A binder at this site on the DUF3293 domain-containing protein from Rhodovarius sp. faces a mixed chemical problem. It has to cover exposed hydrophobic side chains and backbone while accommodating glutamates on one side and arginines and histidines on the other. All structures and binding effects here are inferred by computation, not observed.

Target: MRPALERVFRASAYHVDGRLLRVGRRPLWPGPPAVLLTAHNPHSRRHPPGWNARMLRALDAALRRNPWREAESGQGAWLEIQRLVEMDARAGLVLARRFRQNAVLVLKRHQPPILVILVRAP

Starting nanobody: DVQLQESGGGLVQAGGSLRLSCAASGSDISDYIVGWWRQAPGKEREFVARIYYASSTRLADSVKGRFTISIDSAENTLALQMNRLKPEDTAVYYCFAIDNRRYWGQGTQVTVSS

In silico complex, binder last:
């Protein structure tokens, strides 16, 4: 992942379970181990129309046995829909890689949100 | 690609209601995160609301309980119902859509007088 993109993810606001969270900052996550997952890839400009909607449906199908709540990330006027899923970080990283995510937000009880990078700069 | 055209802005007295509409063409509006931002004179653009097909809505705290956002799939339009309007709601309202790009309408003026 390019350093400029990592800075965007780190500067983003995350609307999660009625809270506004930011990487490495307060408020701390009060809940059980969780991850934010998405199938949206806002930096790809070559996806066919409806790609993000279809990929999100595929993620929801992969989560049919994992209760999830809606979350959202954003930077300025940019928005991305997320799924808040209670699962350990390892399981979350497997799914994030399957859906070709560059990074994933990991939530651990009483810790600030952690950004985990899945794709290193070329 | 999607093209967005707002309508429904105007002058309304405080306590009144107004319904904004955003017509989408070129694509199915349900494939996008869609919503509204607004910009008051001398201020930065401010998030108002967004909706996405199978997702819940999110509204800014300043408009919760007063504004409602909805999609009409048959008409391929986005609507913002604005109730109990206040002078502080005076702004240009911009429709937006996001998939792997951002798209903006040209804006529609809402003026709330006392």
């Amino acid at each position: 992942m390019r350093p400029a993109l990592e800075r965007v993810f780190r500067a983003s606001a995350y609307h999660v379970d009625g809270r506004l969270l930011r990487v490495g900052r307060r408020p701390l996550w009060p809940g059980p181990p969780a991850v934010l997952l998405t199938a949206h890839n806002p930096h790809s400009r070559r996806h066919p129309p409806g790609w993000n909607a279809r990929m999100l449906r595929a993620l929801d199908a992969a989560l049919r046995r994992n209760p999830w709540r809606e979350a959202e990330s954003g930077q300025g006027a940019w928005l991305e829909i997320q799924r808040l899923v209670e699962m350990d970080a390892r399981a979350g990283l497997v799914l994030a890689r399957r859906f070709r995510q560059n990074a994933v937000l990991v939530l651990k009880r009483h810790q600030p949100p952690i950004l985990v990078i899945l794709v290193r700069a070329p | 690609d999607v093209q967005l055209q707002e309508s429904g802005g105007g002058l309304v007295q405080a306590g009144g209601s107004l319904r904004l509409s955003c017509a989408a063409s070129g694509s199915d509006i349900s494939d996008y995160i869609v919503g509204w931002w607004r910009q008051a004179p001398g201020k930065e653009r401010e998030f108002v609301a967004r909706i996405y097909y199978a997702s819940s809505t999110r509204l800014a705290d300043s408009v919760k309980g007063r504004f409602t956002i909805s999609i009409d799939s048959a008409e391929n339009t986005l609507a913002l119902q604005m109730n109990r309007l206040k002078p502080e709601d005076t702004a240009v309202y911009y429709c937006f859509a996001i998939d792997n790009r951002r798209y903006w309408g040209q804006g529609t003026q809402v003026t709330v007088s006392s």

Numbering runs sequentially along each chain, without an antibody scheme. Replacements are always in the binder, and each variant is compared with the reference, the best design so far.

The first variant is Y53W+R101F. In CDR2, Y53 rests against target R57, while R101 in CDR3 grazes target W78. Predicted affinity falls sharply, and no reliable pose emerges. Both new side chains are bulky aromatics, but the contacts do not reveal which is responsible.

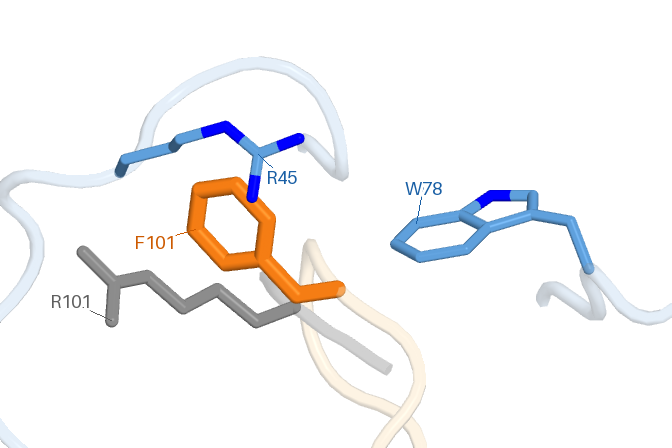
R101F overlaid on the reference pose near target R45 and W78, with the old side chain gray, the new one orange and target residues blue. Only one of the repeated predictions is pictured each time, with dashes for its possible hydrogen bonds; some don't hold up in repeat predictions, and the text doesn't count them.

D99N+R102W changes CDR3, where D99 brushes target N52 and W78, and R102 lies against target A77 and W78. Predicted affinity drops far below the reference, with no dependable pose. A rigid indole may fit poorly where arginine can bend, though losing the aspartate's charge could also matter.

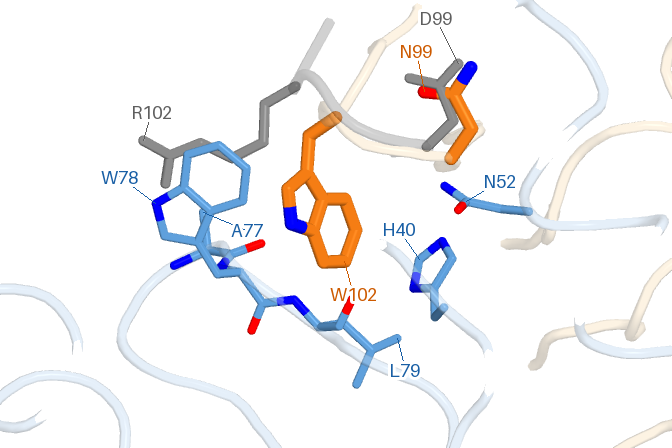
R102W and D99N with target N52, A77, W78 and L79.

Y53W+S56R alters the tyrosine beside target R57 and a CDR2 serine that hydrogen-bonds to target E70 through both backbone and side chain. Predicted affinity falls, and the pose is uncertain. Arginine complements glutamate in charge, but may be too long for a contact that serine makes at close range.

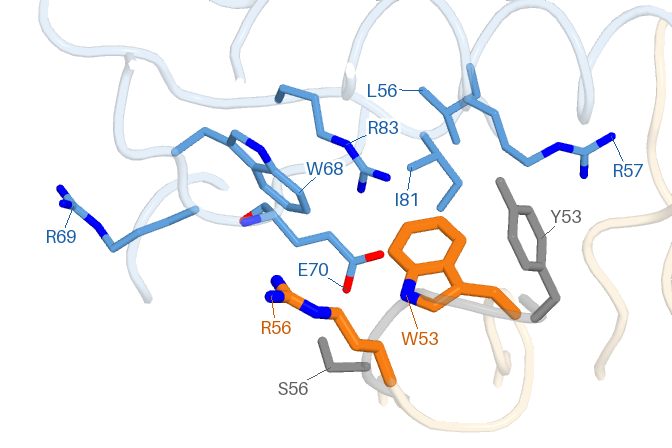
Y53W and S56R overlaid on the reference pose near target R57 and E70.

S56E+N100H replaces that same serine and a CDR3 asparagine lying loosely along target N41, R45, R46, H47, N52 and W78. The fall in predicted affinity is large, and no convincing complex forms. A carboxylate facing target E70 would plausibly be repelled, although the histidine's share is unknown.

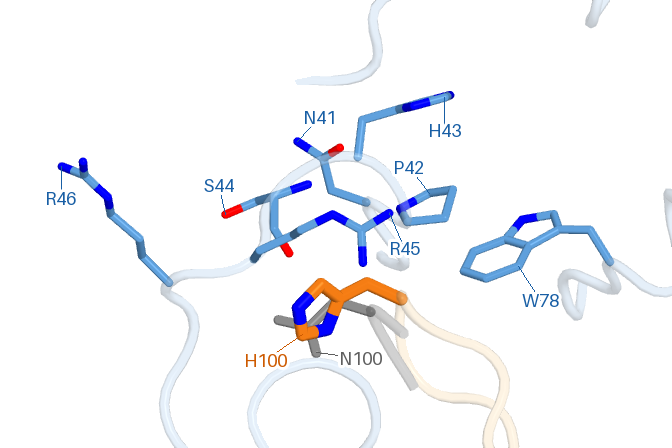
N100H overlaid on the reference pose near target N41, R45, R46 and W78.

In F96W+R102K, both in CDR3, the original phenylalanine touches target L79 and the arginine touches target A77 and W78. Predicted affinity rises, and this becomes the reference. W96 keeps the L79 contact, reaches A77 and hydrogen-bonds to its backbone, which a phenyl ring cannot do, while K102 preserves the arginine's contacts. Binder Y53 and N100 also gain hydrogen bonds to the target backbone at A53 and H47, respectively. The indole is an attractive explanation, but it is not tested alone.

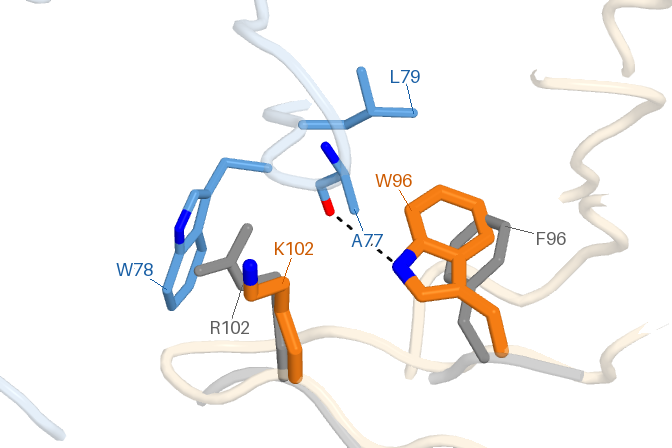
R102K and F96W with target A77, W78 and L79.

Y52V+R58V changes two CDR2 residues. Y52 sits among target H40, A53, L56 and I81, hydrogen-bonding to H40 and the A53 backbone; R58 lies on target H15 and forms a salt bridge with E72. Predicted affinity falls steeply. V52 reaches only I81, and V58 merely skims E70. Despite small gains around target N52, valine seems too short and too nonpolar to stand in for these residues.

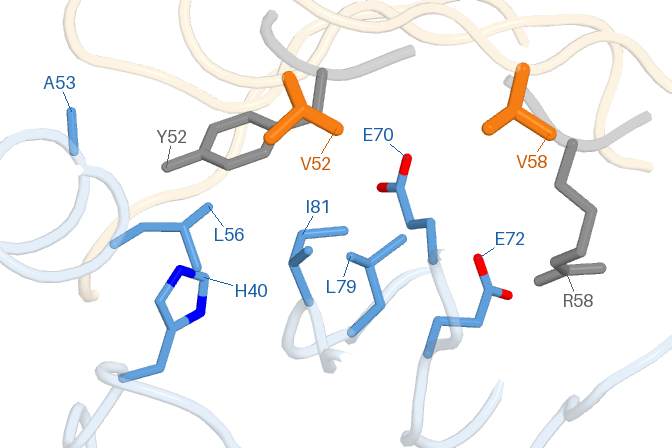
Y52V and R58V with target H40, L56, E72 and I81.

R50Y+R58L replaces both CDR2 arginines that pair with target E72, including the one against target H15. Predicted affinity is much lower, without a credible pose. The likely cost is leaving that glutamate with neither positive partner.

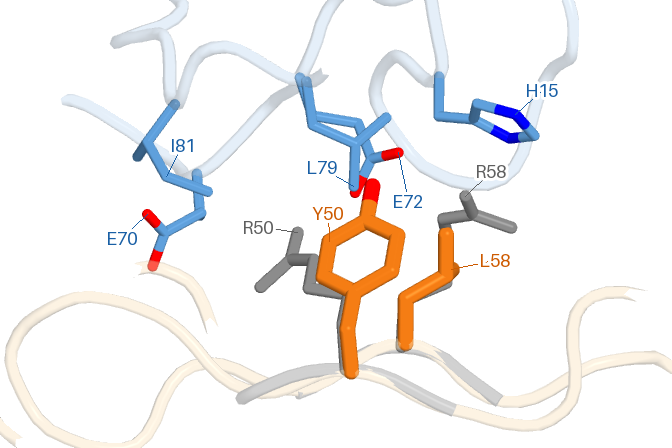
R50Y and R58L overlaid on the reference pose near target H15, E70 and E72.

Next comes Y53G+W96F. Here Y53 contacts target A53, L56 and R57, W96 contacts target A77 and L79, and each makes a backbone hydrogen bond. Predicted affinity holds about level, so the reference stays. G53 has no lasting contact, F96 touches only L79, and binder Y52 loses its bond to target A53. The contacts do not explain this tolerance, which cautions against crediting W96 alone for the earlier gain.

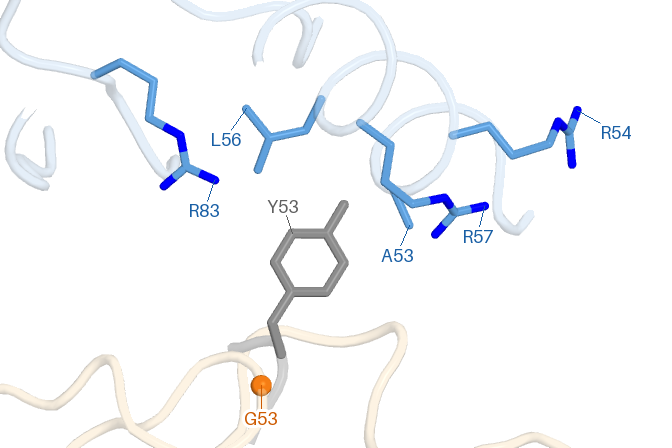
Y53G with target A53, L56 and R57.

W96Y+I98V changes the tryptophan on target A77 and L79 and a CDR3 isoleucine on target W78. Predicted affinity falls. Y96 keeps only L79, V98 makes glancing contacts, and binder Y53 and N100 lose their bonds to the target backbone. The pair may loosen the seating of CDR3.

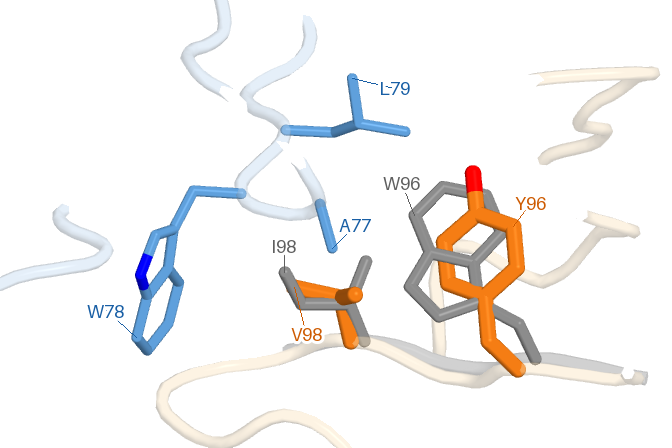
W96Y and I98V with target A77, W78 and L79.

R50Y+W96Y replaces one partner of target E72 along with the indole bonded to target A77. A large drop in predicted affinity follows, with the pose unresolved. This is worse than the previous variant containing Y96, which points tentatively to the lost salt bridge.

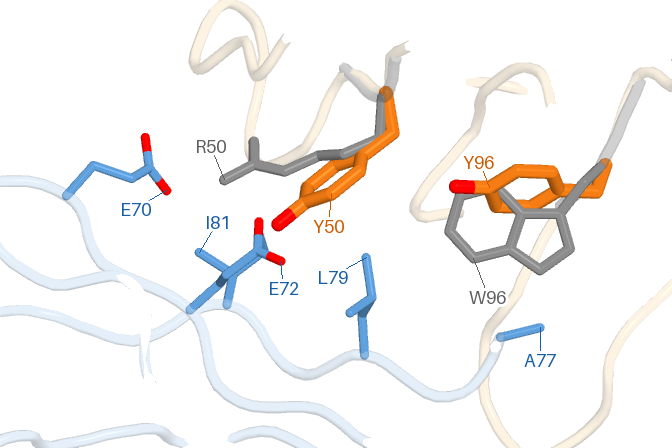
R50Y and W96Y overlaid on the reference pose near target E72, A77 and L79.

S27V+I33M moves to CDR1, where S27 just reaches target P49 and I33 nestles against target L79, E80 and I81. Predicted affinity falls a long way, and no firm pose is found. Methionine is hydrophobic too, so if position 33 is the cause, isoleucine's compact, branched shape probably matters.

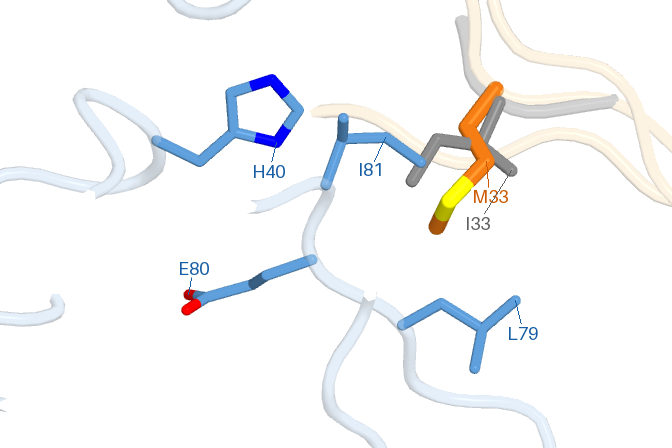
I33M overlaid on the reference pose near target L79, E80 and I81.

In R58M+N100I, the outgoing arginine contacts target H15 and E72, and the asparagine hydrogen-bonds to the backbone of target H47. Predicted affinity declines sharply, with no trustworthy pose. Neither nonpolar side chain can make those polar interactions, a plausible reason for the loss.

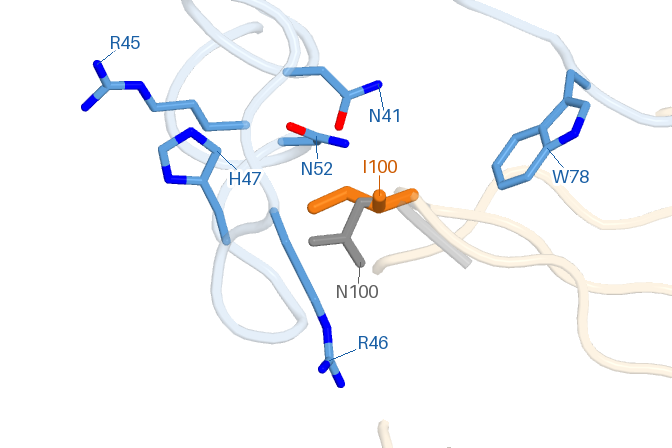
N100I overlaid on the reference pose near target R46, H47 and N52.

D28N+I98V combines a CDR1 aspartate that has no persistent target contact with the isoleucine on target W78. Predicted affinity rises, and both replacements enter the reference. N28 still makes no steady contact and V98 still lies on W78, so the contacts leave the gain unexplained. Valine is evidently acceptable here alongside binder W96.

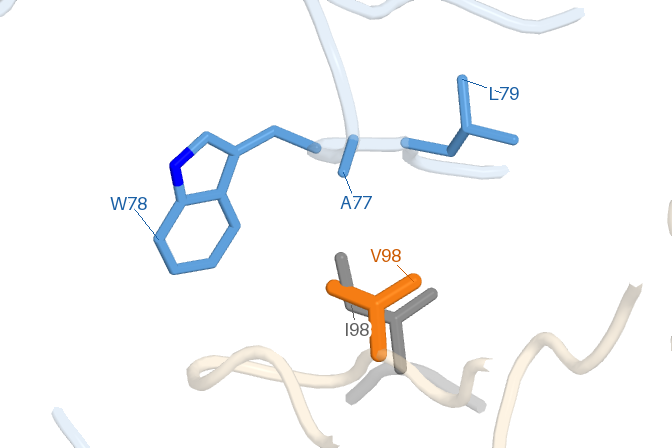
I98V with target A77, W78 and L79.

Y53R+V98I replaces the tyrosine that touches and hydrogen-bonds to target A53, and the valine on target W78. Predicted affinity is essentially unchanged, and the reference stands. I98 keeps the W78 contact, R53 approaches the like-charged target R57, and binder Y52 loses touch with target H40. Unless opposing effects cancel, both replaced positions have some latitude.

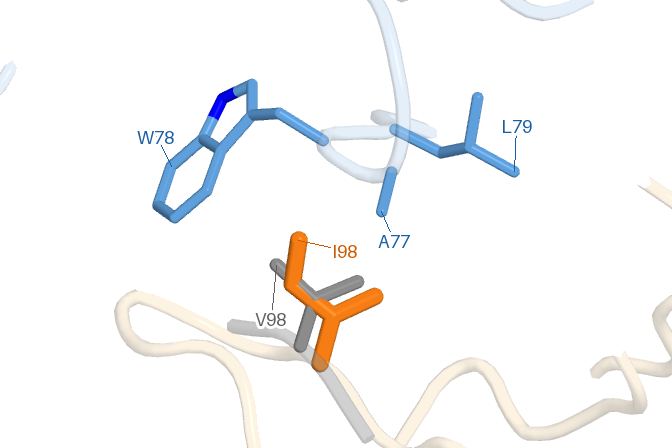
V98I with target A77, W78 and L79.

Y32W+I33Y changes CDR1 neighbors, the first skimming target P49 and the second set against target L79, E80 and I81. Predicted affinity falls heavily, and the binder finds no clear placement. Larger rings may crowd a surface that isoleucine fits closely.

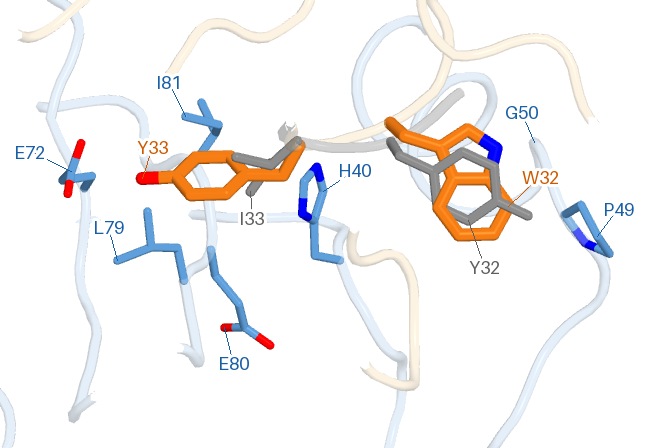
I33Y and Y32W overlaid on the reference pose near target P49, L79, E80 and I81.

With R50S+S56H, the residues replaced are the arginine contacting target E72 and L79 and the serine bonded to target E70. Predicted affinity is again far lower, and the pose is unreliable. Serine cannot form the salt bridge, and histidine may be too large to reproduce the short hydrogen bond.

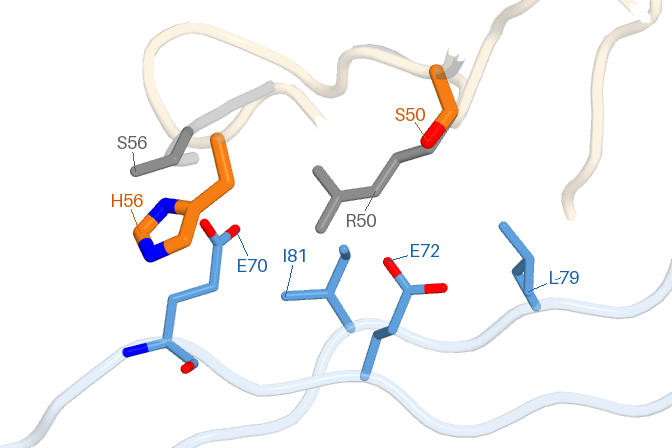
R50S and S56H overlaid on the reference pose near target E70, E72 and L79.

I33Y+Y53G replaces the isoleucine on target L79, E80 and I81 and the tyrosine on target A53. The result is a steep fall in predicted affinity, with no settled pose. Since G53 is tolerated in an earlier combination, suspicion rests mainly on the ring at position 33.

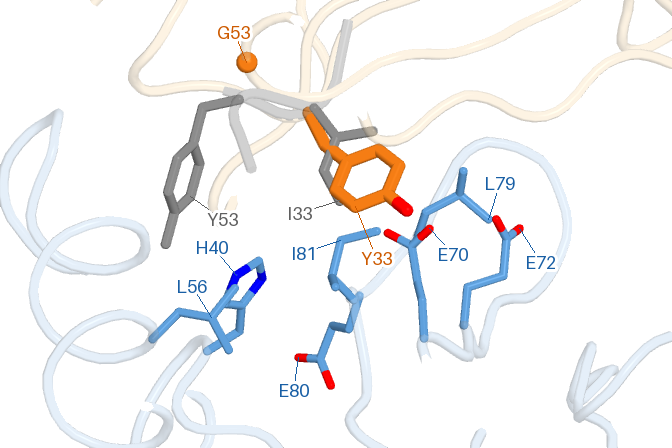
I33Y and Y53G overlaid on the reference pose near target L56, L79, E80 and I81.

D31H+A54P changes a CDR1 aspartate resting on target G50 and a CDR2 alanine with no steady target contact. Predicted affinity rises, making this the reference. H31 stays on G50 and P54 remains uninvolved, while binder R50 loses its contact with target L79 and binder Y52 its hydrogen bond to target H40. These contacts do not account for the gain; proline might stiffen CDR2, or removing the charge might help.

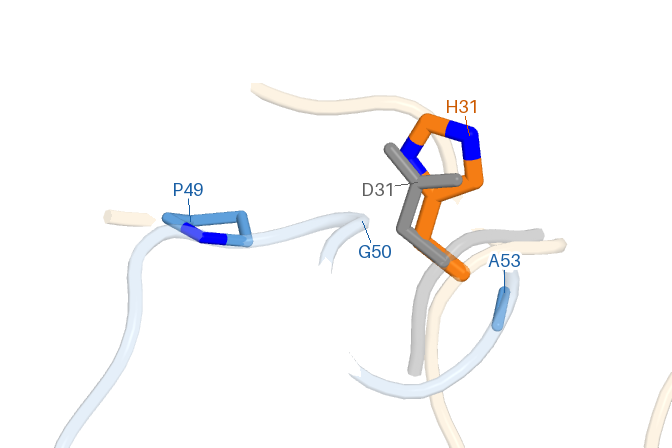
D31H with target P49, G50 and A53.

Y32L+D99Y replaces two lightly engaged residues, Y32 near target P49 and D99 near target N41, N52 and W78. Predicted affinity falls. L32 makes no lasting contact, yet Y99 lies on N52 and hydrogen-bonds to the target backbone at P48 and W51, and the two contacts just lost return. The interface looks richer, so the cost may lie in loop conformation, which contacts alone cannot show.

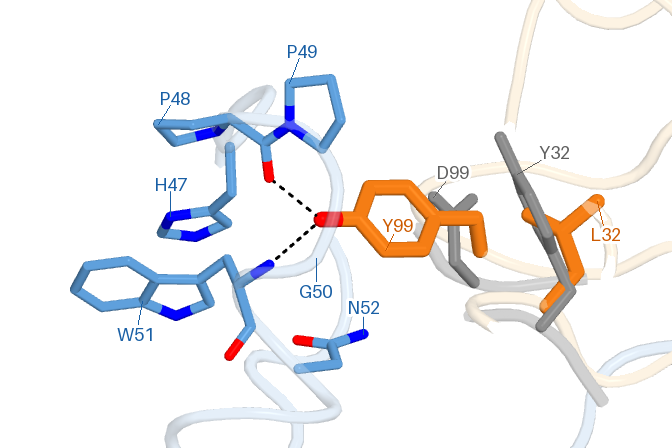
D99Y and Y32L with target P48, P49, W51 and N52.

The best design therefore carries D28N+D31H+A54P+F96W+I98V+R102K. Its predicted affinity is far above that of the start, although confidence in the modelled interface is only moderate.

Final nanobody: DVQLQESGGGLVQAGGSLRLSCAASGSNISHYIVGWWRQAPGKEREFVARIYYPSSTRLADSVKGRFTISIDSAENTLALQMNRLKPEDTAVYYCWAVDNRKYWGQGTQVTVSS

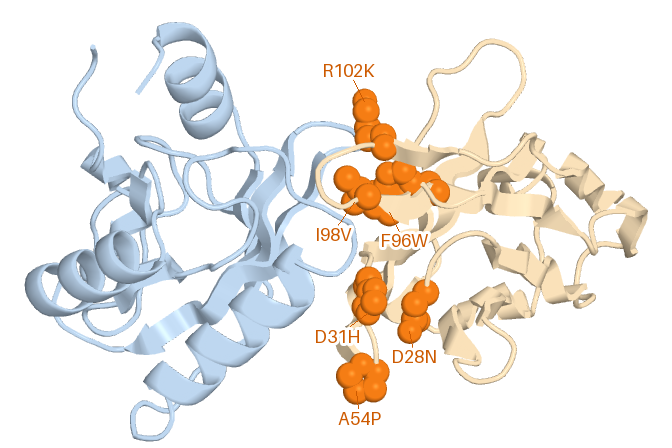
The final complex, with the target pale blue, the binder pale orange and side chains that differ from the start as orange spheres.

With the caveat that every replacement is tested in a pair, the predictions favor binder arginines at 50 and 58 facing target E72, and a small hydrogen-bond donor at 56 for target E70. They favor a compact isoleucine at binder 33 against target L79 to I81, and tyrosine at 52 among target H40, L56 and I81. Target G76 to L79 is covered by the untested framework residues W37 and W104, together with tryptophan or perhaps phenylalanine at binder 96, valine or isoleucine at 98, and a flexible basic residue at 102. Binder 53 accepts glycine or arginine in some combinations, though both tryptophan variants fare poorly. The predictions argue against removing the positive charges at target E72, enlarging binder 33 or 56, and assuming that extra contacts at the rim mean tighter binding.